Student: The target is zebrafish Isthmin-1: LFGVDTDSCERWMNCKSEFLKKYMSKVATDLPSCPCFYPTEVAYSTADVHDANTKRNFRWKDASGPKEKLEIYKPTARYCIRSMLTLESTTLAAQHCCYDDSMKLITRGKGAGTPNLISTEFSADLHYKVDILPWIICKGDWSRYNHARPPNNGQKCAENPQDE

The starting antibody Fv is: VH: EVQLQQSGPGLVKPSQTLSLTCAISGGSVSSYNAAWNWIRQSPSRGLEWLGKTWYRKKWYNDYAVSVKGRITINPDTSKNQFSLQLNSVTPEDTAVFYCARDEINKEWKEYFDYWGQGTLVTVSS VL: DIVMTQSPDSLAVSLGERATINCKSSQSVLYSSNDKNYLAWYQQKPGQPPNLLIYWASTRESGVPDRFSGSGSGTDFTLTISSLQAEDVAVYYCQQFYTTPYTFGPGTKVEIK

The two are predicted to dock like this:
């Protein structure tokens, strides 16, 4: 943005209020909770994990490779995973979980996962427009960006990092 | 259309610092959509990526391990340029040096769509 | 570092005939999470910088003639020129862009027989 713009990040977030609120409610009931520890089998294949909250099984795939650009988007994370869409899914969303060097879920801060409102499995273009552009518009201000996202710590994993 | 125009001396003595500049037209060095790279080419090493800089809220750098510690890439937003400094050069640094852009908006492309014209730099006493 | 190799080192082909250039990487450049091969091809003519031809192994850059095509996956890739033209005399390079440092093959020189 080259012109004078008082807060395009805030305007973007406010512009989606009604539709986004309804969709976010559906997403909150549709997505699995993040496992508290990185399931290491995803380094080689997918992992099947039962989610007690939704009473569904989810497949997870690795999201830690160099093309994920964790050094930019999740600077304190070492590993990440994404849930795959299932036949039981009622939204197009995917859960996103990120983990520190000790393989513990990062529950807050710059490295915490940010659920995808549109799974990359469904559409990479829509994912970019819905999930990535707001972060770019917000200039990497993950605190405001994360505030507008569904939670991912439904298993109540220990706080990580311990302070803000 | 983005165009990259290189400048700098073609002869540098051993142990001195090689310094090159790449001027950008048709775009901005501080664009959120671009990363700015230096690549060199010599008969002994072929094409070799040296490093890049890009702007996302702040400036970032990433340098090839082979030159890390000797290389600096700096943007100059007032002149819409970026520069290469390579310290402590030896004759093995003799090469044609290119600046190049990759696009990083929708995806981190990391393949190079626009190249400067090339500058032959000879390291010789 | 991912080492890129190419074969042959040079290739002489009659006008209108097919030229085939191979590229191998020492590690897979396929990212299984998105099924993309992070491999590009460049053409370089004497005195000029490299010119991008193909990215993601098989996608032609805008303005590149249809006679250029890329194929392959993982560690083995091919650039094909289906009907060689006089202006295609150049050196061709593959490049991986899966991880830093980005690395290039040593080049394949294509000449008219």
């Amino acid at each position: 943005l080259f012109g004078v713009d008082t807060d395009s990040c805030e305007r973007w977030m406010n512009c989606k209020s009604e539709f986004l609120k309804k969709y976010m409610s559906k997403v909150a009931t549709d997505l699995p909770s993040c496992p508290c520890f990185y399931p290491t089998e995803v380094a080689y294949s997918t992992a099947d994990v039962h989610d007690a909250n939704t009473k569904r099984n989810f497949r997870w795939k690795d999201a830690s490779g160099p093309k994920e650009k964790l050094e930019i988007y999740k600077p304190t994370a070492r590993y990440c995973i994404r849930s795959m869409l299932t036949l039981e899914s009622t939204t197009l969303a995917a859960q996103h979980c990120c983990y520190d060097d000790s393989m513990k879920l990062i529950t807050r801060g710059k490295g915490a996962g940010t659920p995808n409102l549109i799974s990359t499995e469904f559409s990479a273009d829509l994912h970019y427009k819905v999930d990535i552009l707001p972060w770019i518009i917000c200039k990497g201000d993950w605190s405001r960006y994360n505030h507008a996202r569904p939670p991912n710590n439904g298993q109540k994993c220990a706080e990580n990092p311990q302070d803000e | 259309e983005v165009q990259l125009q290189q400048s700098g001396p073609g002869l540098v003595k051993p142990s001195q610092t090689l310094s090159l500049t790449c001027a950008i037209s048709g775009g901005s060095v501080s664009s959120y959509n671009a990363a700015w790279n230096w690549i060199r080419q010599s008969p002994s090493r072929g094409l070799e990526w040296l490093g890049k800089t890009w702007y996302r809220k702040k400036w970032y750098n990433d340098y090839a391990v082979s030159v890390k510690g000797r290389i600096t890439i700096n943007p100059d937003t007032s002149k819409n340029q970026f520069s290469l400094q390579l310290n402590s050069v030896t004759p093995e640094d003799t090469a044609v040096f290119y600046c190049a852009r990759d696009e990083i908006n929708k995806e981190w492309k990391e393949y190079f769509d626009y190249w400067g014209q090339g500058t032959l730099v000879t390291v010789s006493s | 570092d991912i080492v890129m190799t190419q074969s042959p080192d040079s290739l002489a082909v009659s006008l209108g005939e097919r030229a085939t250039i191979n590229c191998k990487s020492s590690q897979s450049v396929l990212y299984s999470s998105n099924d993309k091969n992070y491999l590009a091809w460049y053409q370089q003519k004497p005195g000029q910088p490299p010119n991008l031809l193909i990215y993601w192994a098989s996608t032609r850059e805008s303005g590149v003639p249809d006679r250029f095509s890329g194929s392959g996956s993982g560690t083995d890739f091919t650039l094909t020129i289906s009907s060689l033209q006089a202006e295609d005399v150049a050196v061709y390079y593959c490049q991986q862009f899966y991880t830093t440092p980005y690395t290039f093959g040593p080049g394949t020189k294509v000449e008219i027989k």

Tutor: All structures and outcomes here are computed predictions, with nothing measured in a laboratory.

Student: Numbering sequentially along each chain, heavy-chain H:Lys57 rests against target Lys139, while H:Glu107 has no steady partner. Does H:p.Lys57Trp with H:p.Glu107Ser bind less or more avidly than the start?

Tutor: Far less avidly, the prediction says. No reliable binding pose emerges, so contacts cannot explain the loss or single out either change.

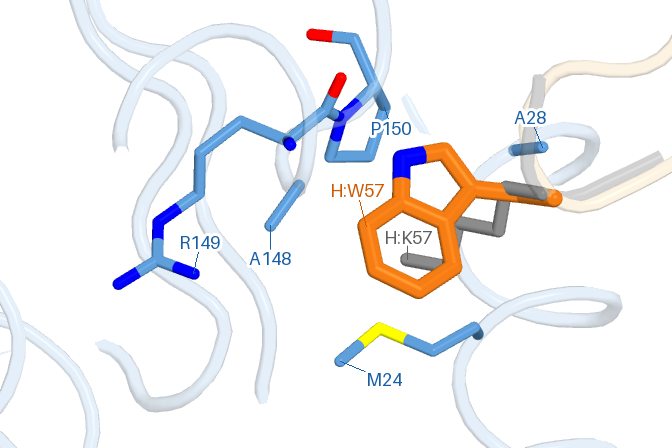
H:p.Lys57Trp, with the old side chain gray, the new one orange, and target residues including Met24 and Arg149 blue. In every panel, a dashed line is a polar contact in that particular model; the discussion ignores those that don't recur across predictions.

Student: H:Lys106 touches target Tyr128 and forms a salt bridge with target Asp125. How does H:p.Lys106Phe with H:p.Glu107Ser compare with the start?

Tutor: It probably underperforms by a wide margin, and its placement is uncertain. Both designs so far remove the acid at H:107, which may matter, but both also add a bulky ring.

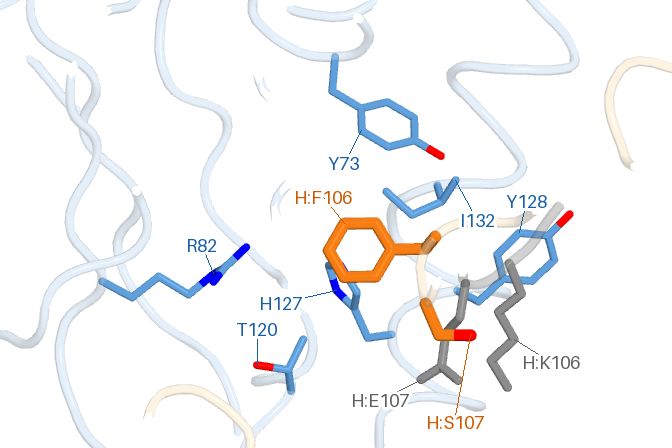
H:p.Lys106Phe and H:p.Glu107Ser, with target residues including Tyr73, His127 and Tyr128.

Student: H:Asn105 makes a backbone hydrogen bond with target Tyr128. Might H:p.Asn105Tyr bind more poorly?

Tutor: Yes, poorer binding is expected, so the start remains the working design. The new contacts are unresolved; perhaps this part of CDR-H3 has too little room for a ring.

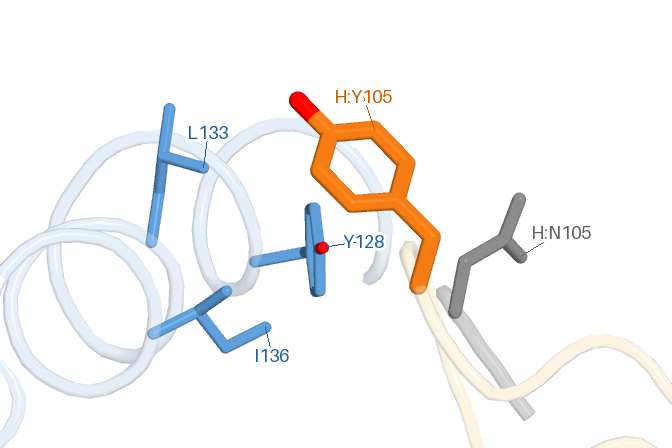
H:p.Asn105Tyr, with target Tyr128, Leu133 and Ile136.

Student: H:Trp54 lies against target Ile72, and H:Glu107 still lacks a partner. Does H:p.Trp54Tyr with H:p.Glu107Asp improve recognition?

Tutor: Yes, predicted recognition improves, and this becomes the working design. H:Tyr54 keeps the contact with target Ile72, now joined by H:Tyr60, and H:Asp107 grazes target Ala124. The smaller side chains may let the loops settle more comfortably, though neither change can take sole credit. The gain comes despite lost hydrogen bonds to target Tyr73 and Tyr128, and despite H:Lys57 approaching target Lys110.

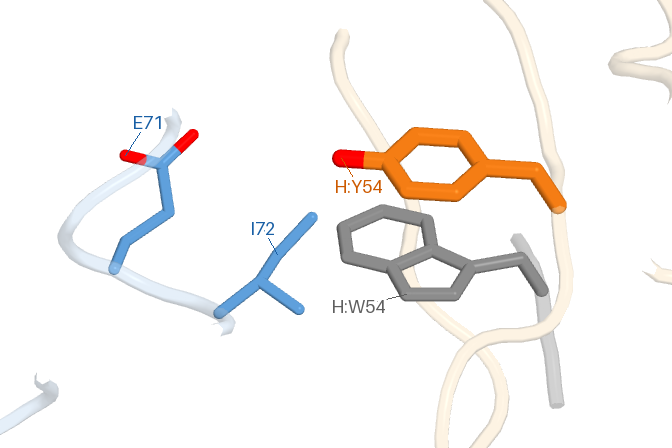
H:p.Trp54Tyr, with target Glu71 and Ile72.

Student: In the light chain, L:Thr99 sits against target Pro66. Hypothetically, would L:p.Thr99Phe make binding worse or better?

Tutor: Much worse, as modelled, with no dependable pose. A compact threonine may fit beside the rigid proline where a phenyl ring cannot.

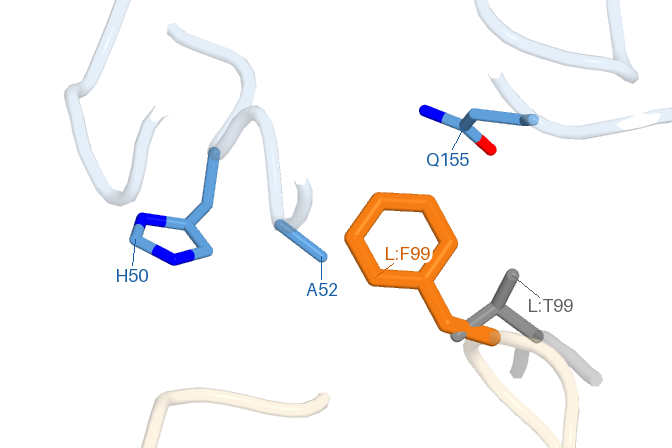
L:p.Thr99Phe, with target His50, Ala52 and Gln155.

Student: L:Tyr31 covers target Gly65, Lys67 and Glu68, hydrogen bonding to the glycine's backbone and to the glutamate. Does L:p.Tyr31Asn bind less or more avidly than the working design?

Tutor: Far less avidly, by prediction, and the antibody cannot be placed with confidence. Asparagine can form hydrogen bonds too, but probably lacks the reach and broad face needed here.

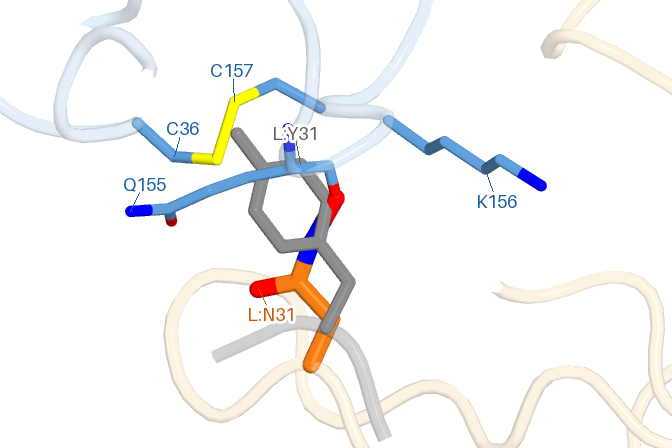
L:p.Tyr31Asn, with target Cys36, Gln155, Lys156 and Cys157.

Student: H:Lys57 now touches target Lys139 and Gly140, close to target Lys110. Evaluate H:p.Lys57Ser against the working design.

Tutor: It probably outperforms it greatly, and the change is carried forward. H:Ser57 nestles against target Trp135 and Lys139, while H:Lys106 leaves target Tyr128. Removing a positive charge near target lysines plausibly relieves repulsion. Tryptophan also removes that charge, so small size may matter too, although its companion change clouds the comparison.

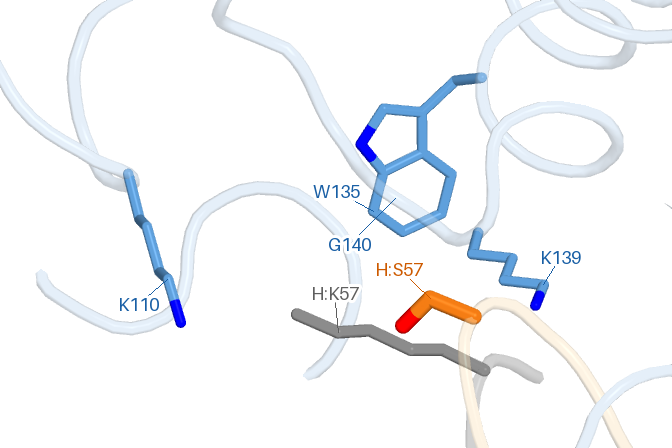
H:p.Lys57Ser, with target Lys110, Trp135, Lys139 and Gly140.

Student: H:Tyr32 contacts target Leu133 and Ile136, and L:Phe97 has a backbone hydrogen bond to target Lys67. Might H:p.Tyr32Leu with L:p.Phe97His bind more poorly?

Tutor: No; predicted binding is similar, and neither change is kept. H:Leu32 retains target Ile136, L:His97 keeps the backbone bond, and H:Lys106 regains target Tyr128. Leucine may supply enough hydrophobic surface, and a backbone bond need not depend on one particular side chain.

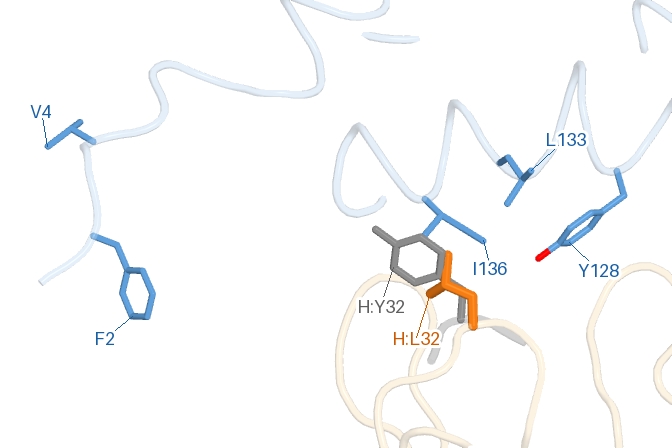
H:p.Tyr32Leu, with target residues including Tyr128, Leu133 and Ile136.

Student: H:Trp108 lies across target Lys69, Ile72 and Tyr73, its backbone bonded to target Lys67, while L:Tyr102 hydrogen bonds to target Lys69. Does H:p.Trp108Asp with L:p.Tyr102Trp improve recognition?

Tutor: No, computed recognition worsens sharply, leaving no trustworthy contacts. Aspartate probably cannot replace the broad ring, and tryptophan lacks tyrosine's hydroxyl; either change could be responsible.

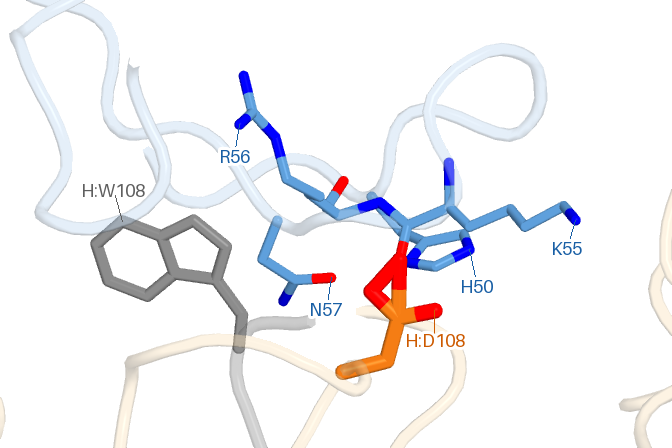
H:p.Trp108Asp, with target His50, Lys55, Arg56 and Asn57.

Student: H:Lys106 still forms its salt bridge with target Asp125, and L:Phe97 its backbone bond with target Lys67. Would H:p.Lys106Gly with L:p.Phe97Tyr make binding worse or better?

Tutor: Better, as predicted, and both changes enter the working design. H:Gly106 only brushes target Ala124, Asp125 and Tyr128, while L:Tyr97 preserves the backbone bond. The salt bridge thus appears dispensable in this pairing. Glycine might allow a loop shape that lysine and phenylalanine disfavor, but the contacts neither explain the gain nor assign it to one change.

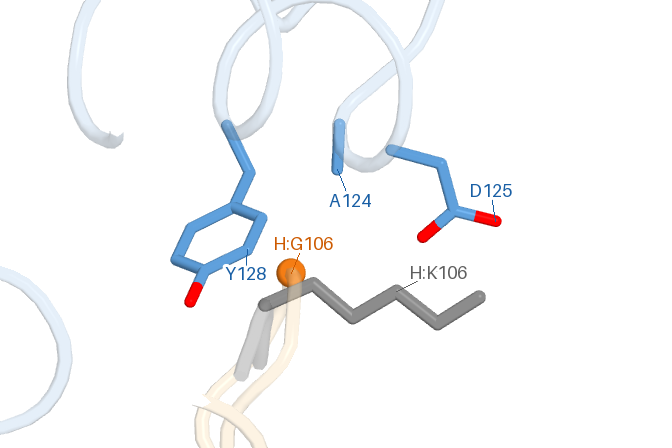
H:p.Lys106Gly, with target Ala124, Asp125 and Tyr128.

Student: H:Ile104 just grazes target Tyr128, and L:Tyr97 holds target Lys67 through its backbone. Does H:p.Ile104Leu with L:p.Tyr97Phe bind less or more avidly?

Tutor: Far less avidly, by prediction, with no settled pose to explain why. Leucine's different branching might disturb the loop, or the tyrosine hydroxyl might matter now that H:Gly106 is present.

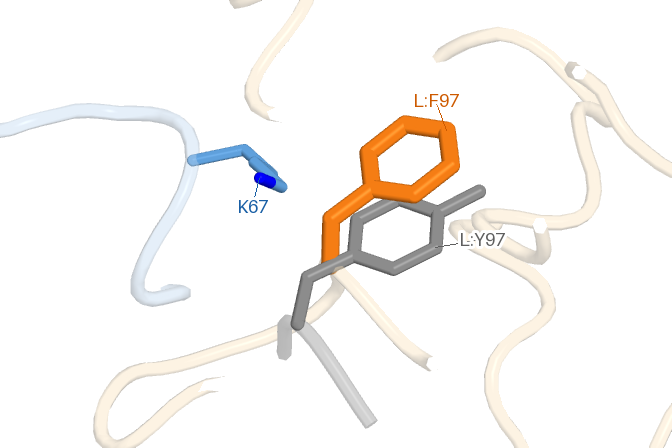
L:p.Tyr97Phe, with target Lys67.

Student: H:Tyr32 rests on target Leu133 and Ile136, with a backbone hydrogen bond to target Tyr128. Evaluate H:p.Tyr32Thr against the working design.

Tutor: It probably underperforms badly. H:Thr32 keeps the backbone bond but loses both hydrophobic contacts, and H:Arg56 shifts from target Ile72, Tyr73 and Trp135 toward Tyr128. Threonine seems too small and polar for a patch that tyrosine and leucine both reach.

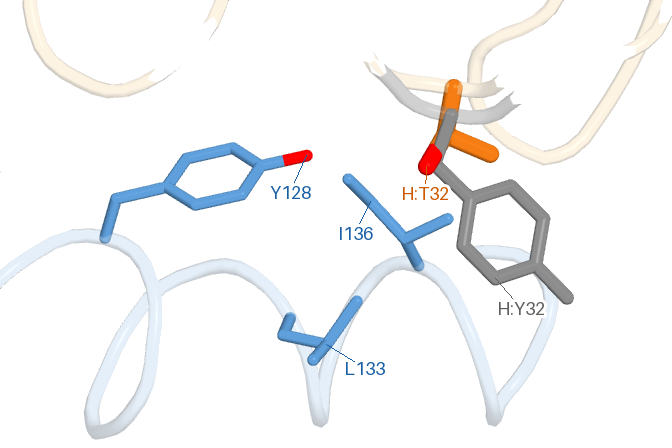
H:p.Tyr32Thr, with target Tyr128, Leu133 and Ile136.

Student: H:Trp108 still covers target Lys69, Ile72 and Tyr73, and both it and L:Tyr97 make backbone bonds to target Lys67. Might H:p.Trp108Met with L:p.Tyr97Phe bind more poorly?

Tutor: Yes, much poorer binding is expected, and the pose is uncertain. Methionine is hydrophobic but may be a poor substitute for a flat ring, though the light-chain change could also account for the loss.

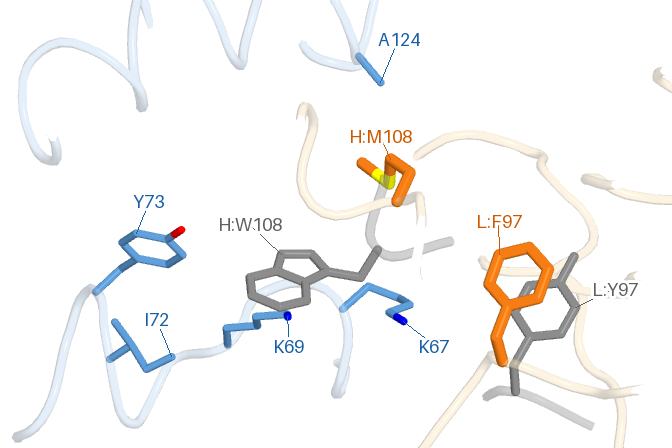
H:p.Trp108Met and L:p.Tyr97Phe, with target Lys67, Lys69, Ile72, Tyr73 and Ala124.

Student: H:Tyr54 leans on target Ile72, and L:Tyr97 bonds to target Lys67 as before. Does H:p.Tyr54His with L:p.Tyr97Phe improve recognition?

Tutor: No, modelled recognition worsens greatly, and the contacts are unresolved. Histidine may be too polar for that isoleucine. However, all three designs containing L:p.Tyr97Phe fall far behind, so the shared change is also suspect.

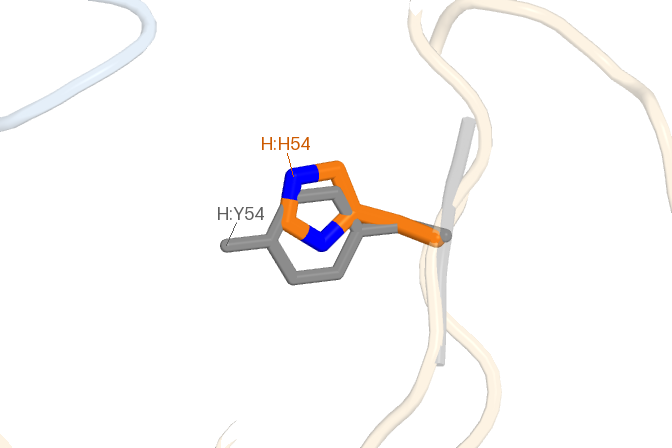
H:p.Tyr54His, with no target residue near enough to be drawn.

Student: Which design is best overall?

Tutor: The one combining H:p.Trp54Tyr, H:p.Lys57Ser, H:p.Lys106Gly, H:p.Glu107Asp and L:p.Phe97Tyr. It has a confidently modelled interface and is predicted to bind far better than the start: VH: EVQLQQSGPGLVKPSQTLSLTCAISGGSVSSYNAAWNWIRQSPSRGLEWLGKTYYRSKWYNDYAVSVKGRITINPDTSKNQFSLQLNSVTPEDTAVFYCARDEINGDWKEYFDYWGQGTLVTVSS VL: DIVMTQSPDSLAVSLGERATINCKSSQSVLYSSNDKNYLAWYQQKPGQPPNLLIYWASTRESGVPDRFSGSGSGTDFTLTISSLQAEDVAVYYCQQYYTTPYTFGPGTKVEIK

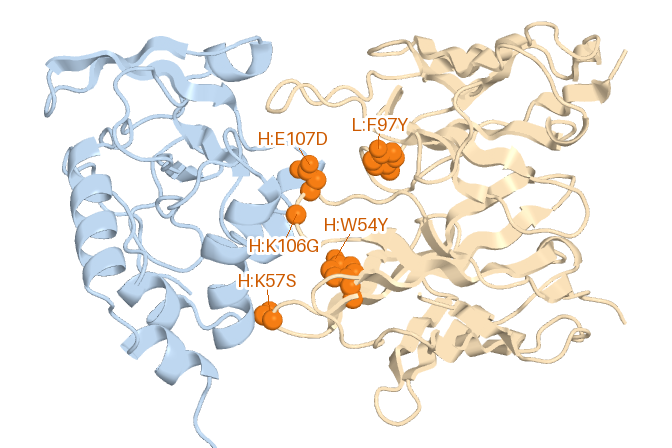
The final complex, with the target pale blue, the binder pale orange, and side chains that differ from the start as orange spheres.

Student: What does this target want from a binder?

Tutor: Around target residues 65 to 69, the predictions favor the ring and hydroxyl of L:Tyr31 and a compact L:Thr99. H:Glu110, never varied, forms salt bridges with target Lys67 and Lys69. Aromatic H:Tyr54 and H:Trp108 meet target Ile72, and target Ile136 appears to want a sizeable hydrophobic side chain at H:32. The clearest single gain comes from small, uncharged H:Ser57 near the target's lysines. H:Tyr54 with H:Asp107, and H:Gly106 with L:Tyr97, are favored as pairs.

The predictions disfavor lysine at H:57, bulky rings at H:105 or L:99, and short polar residues at H:32 or L:31. Replacing H:Trp108, or removing the acid at H:107 or the hydroxyl of L:Tyr97, also looks risky, though each is seen only alongside another change.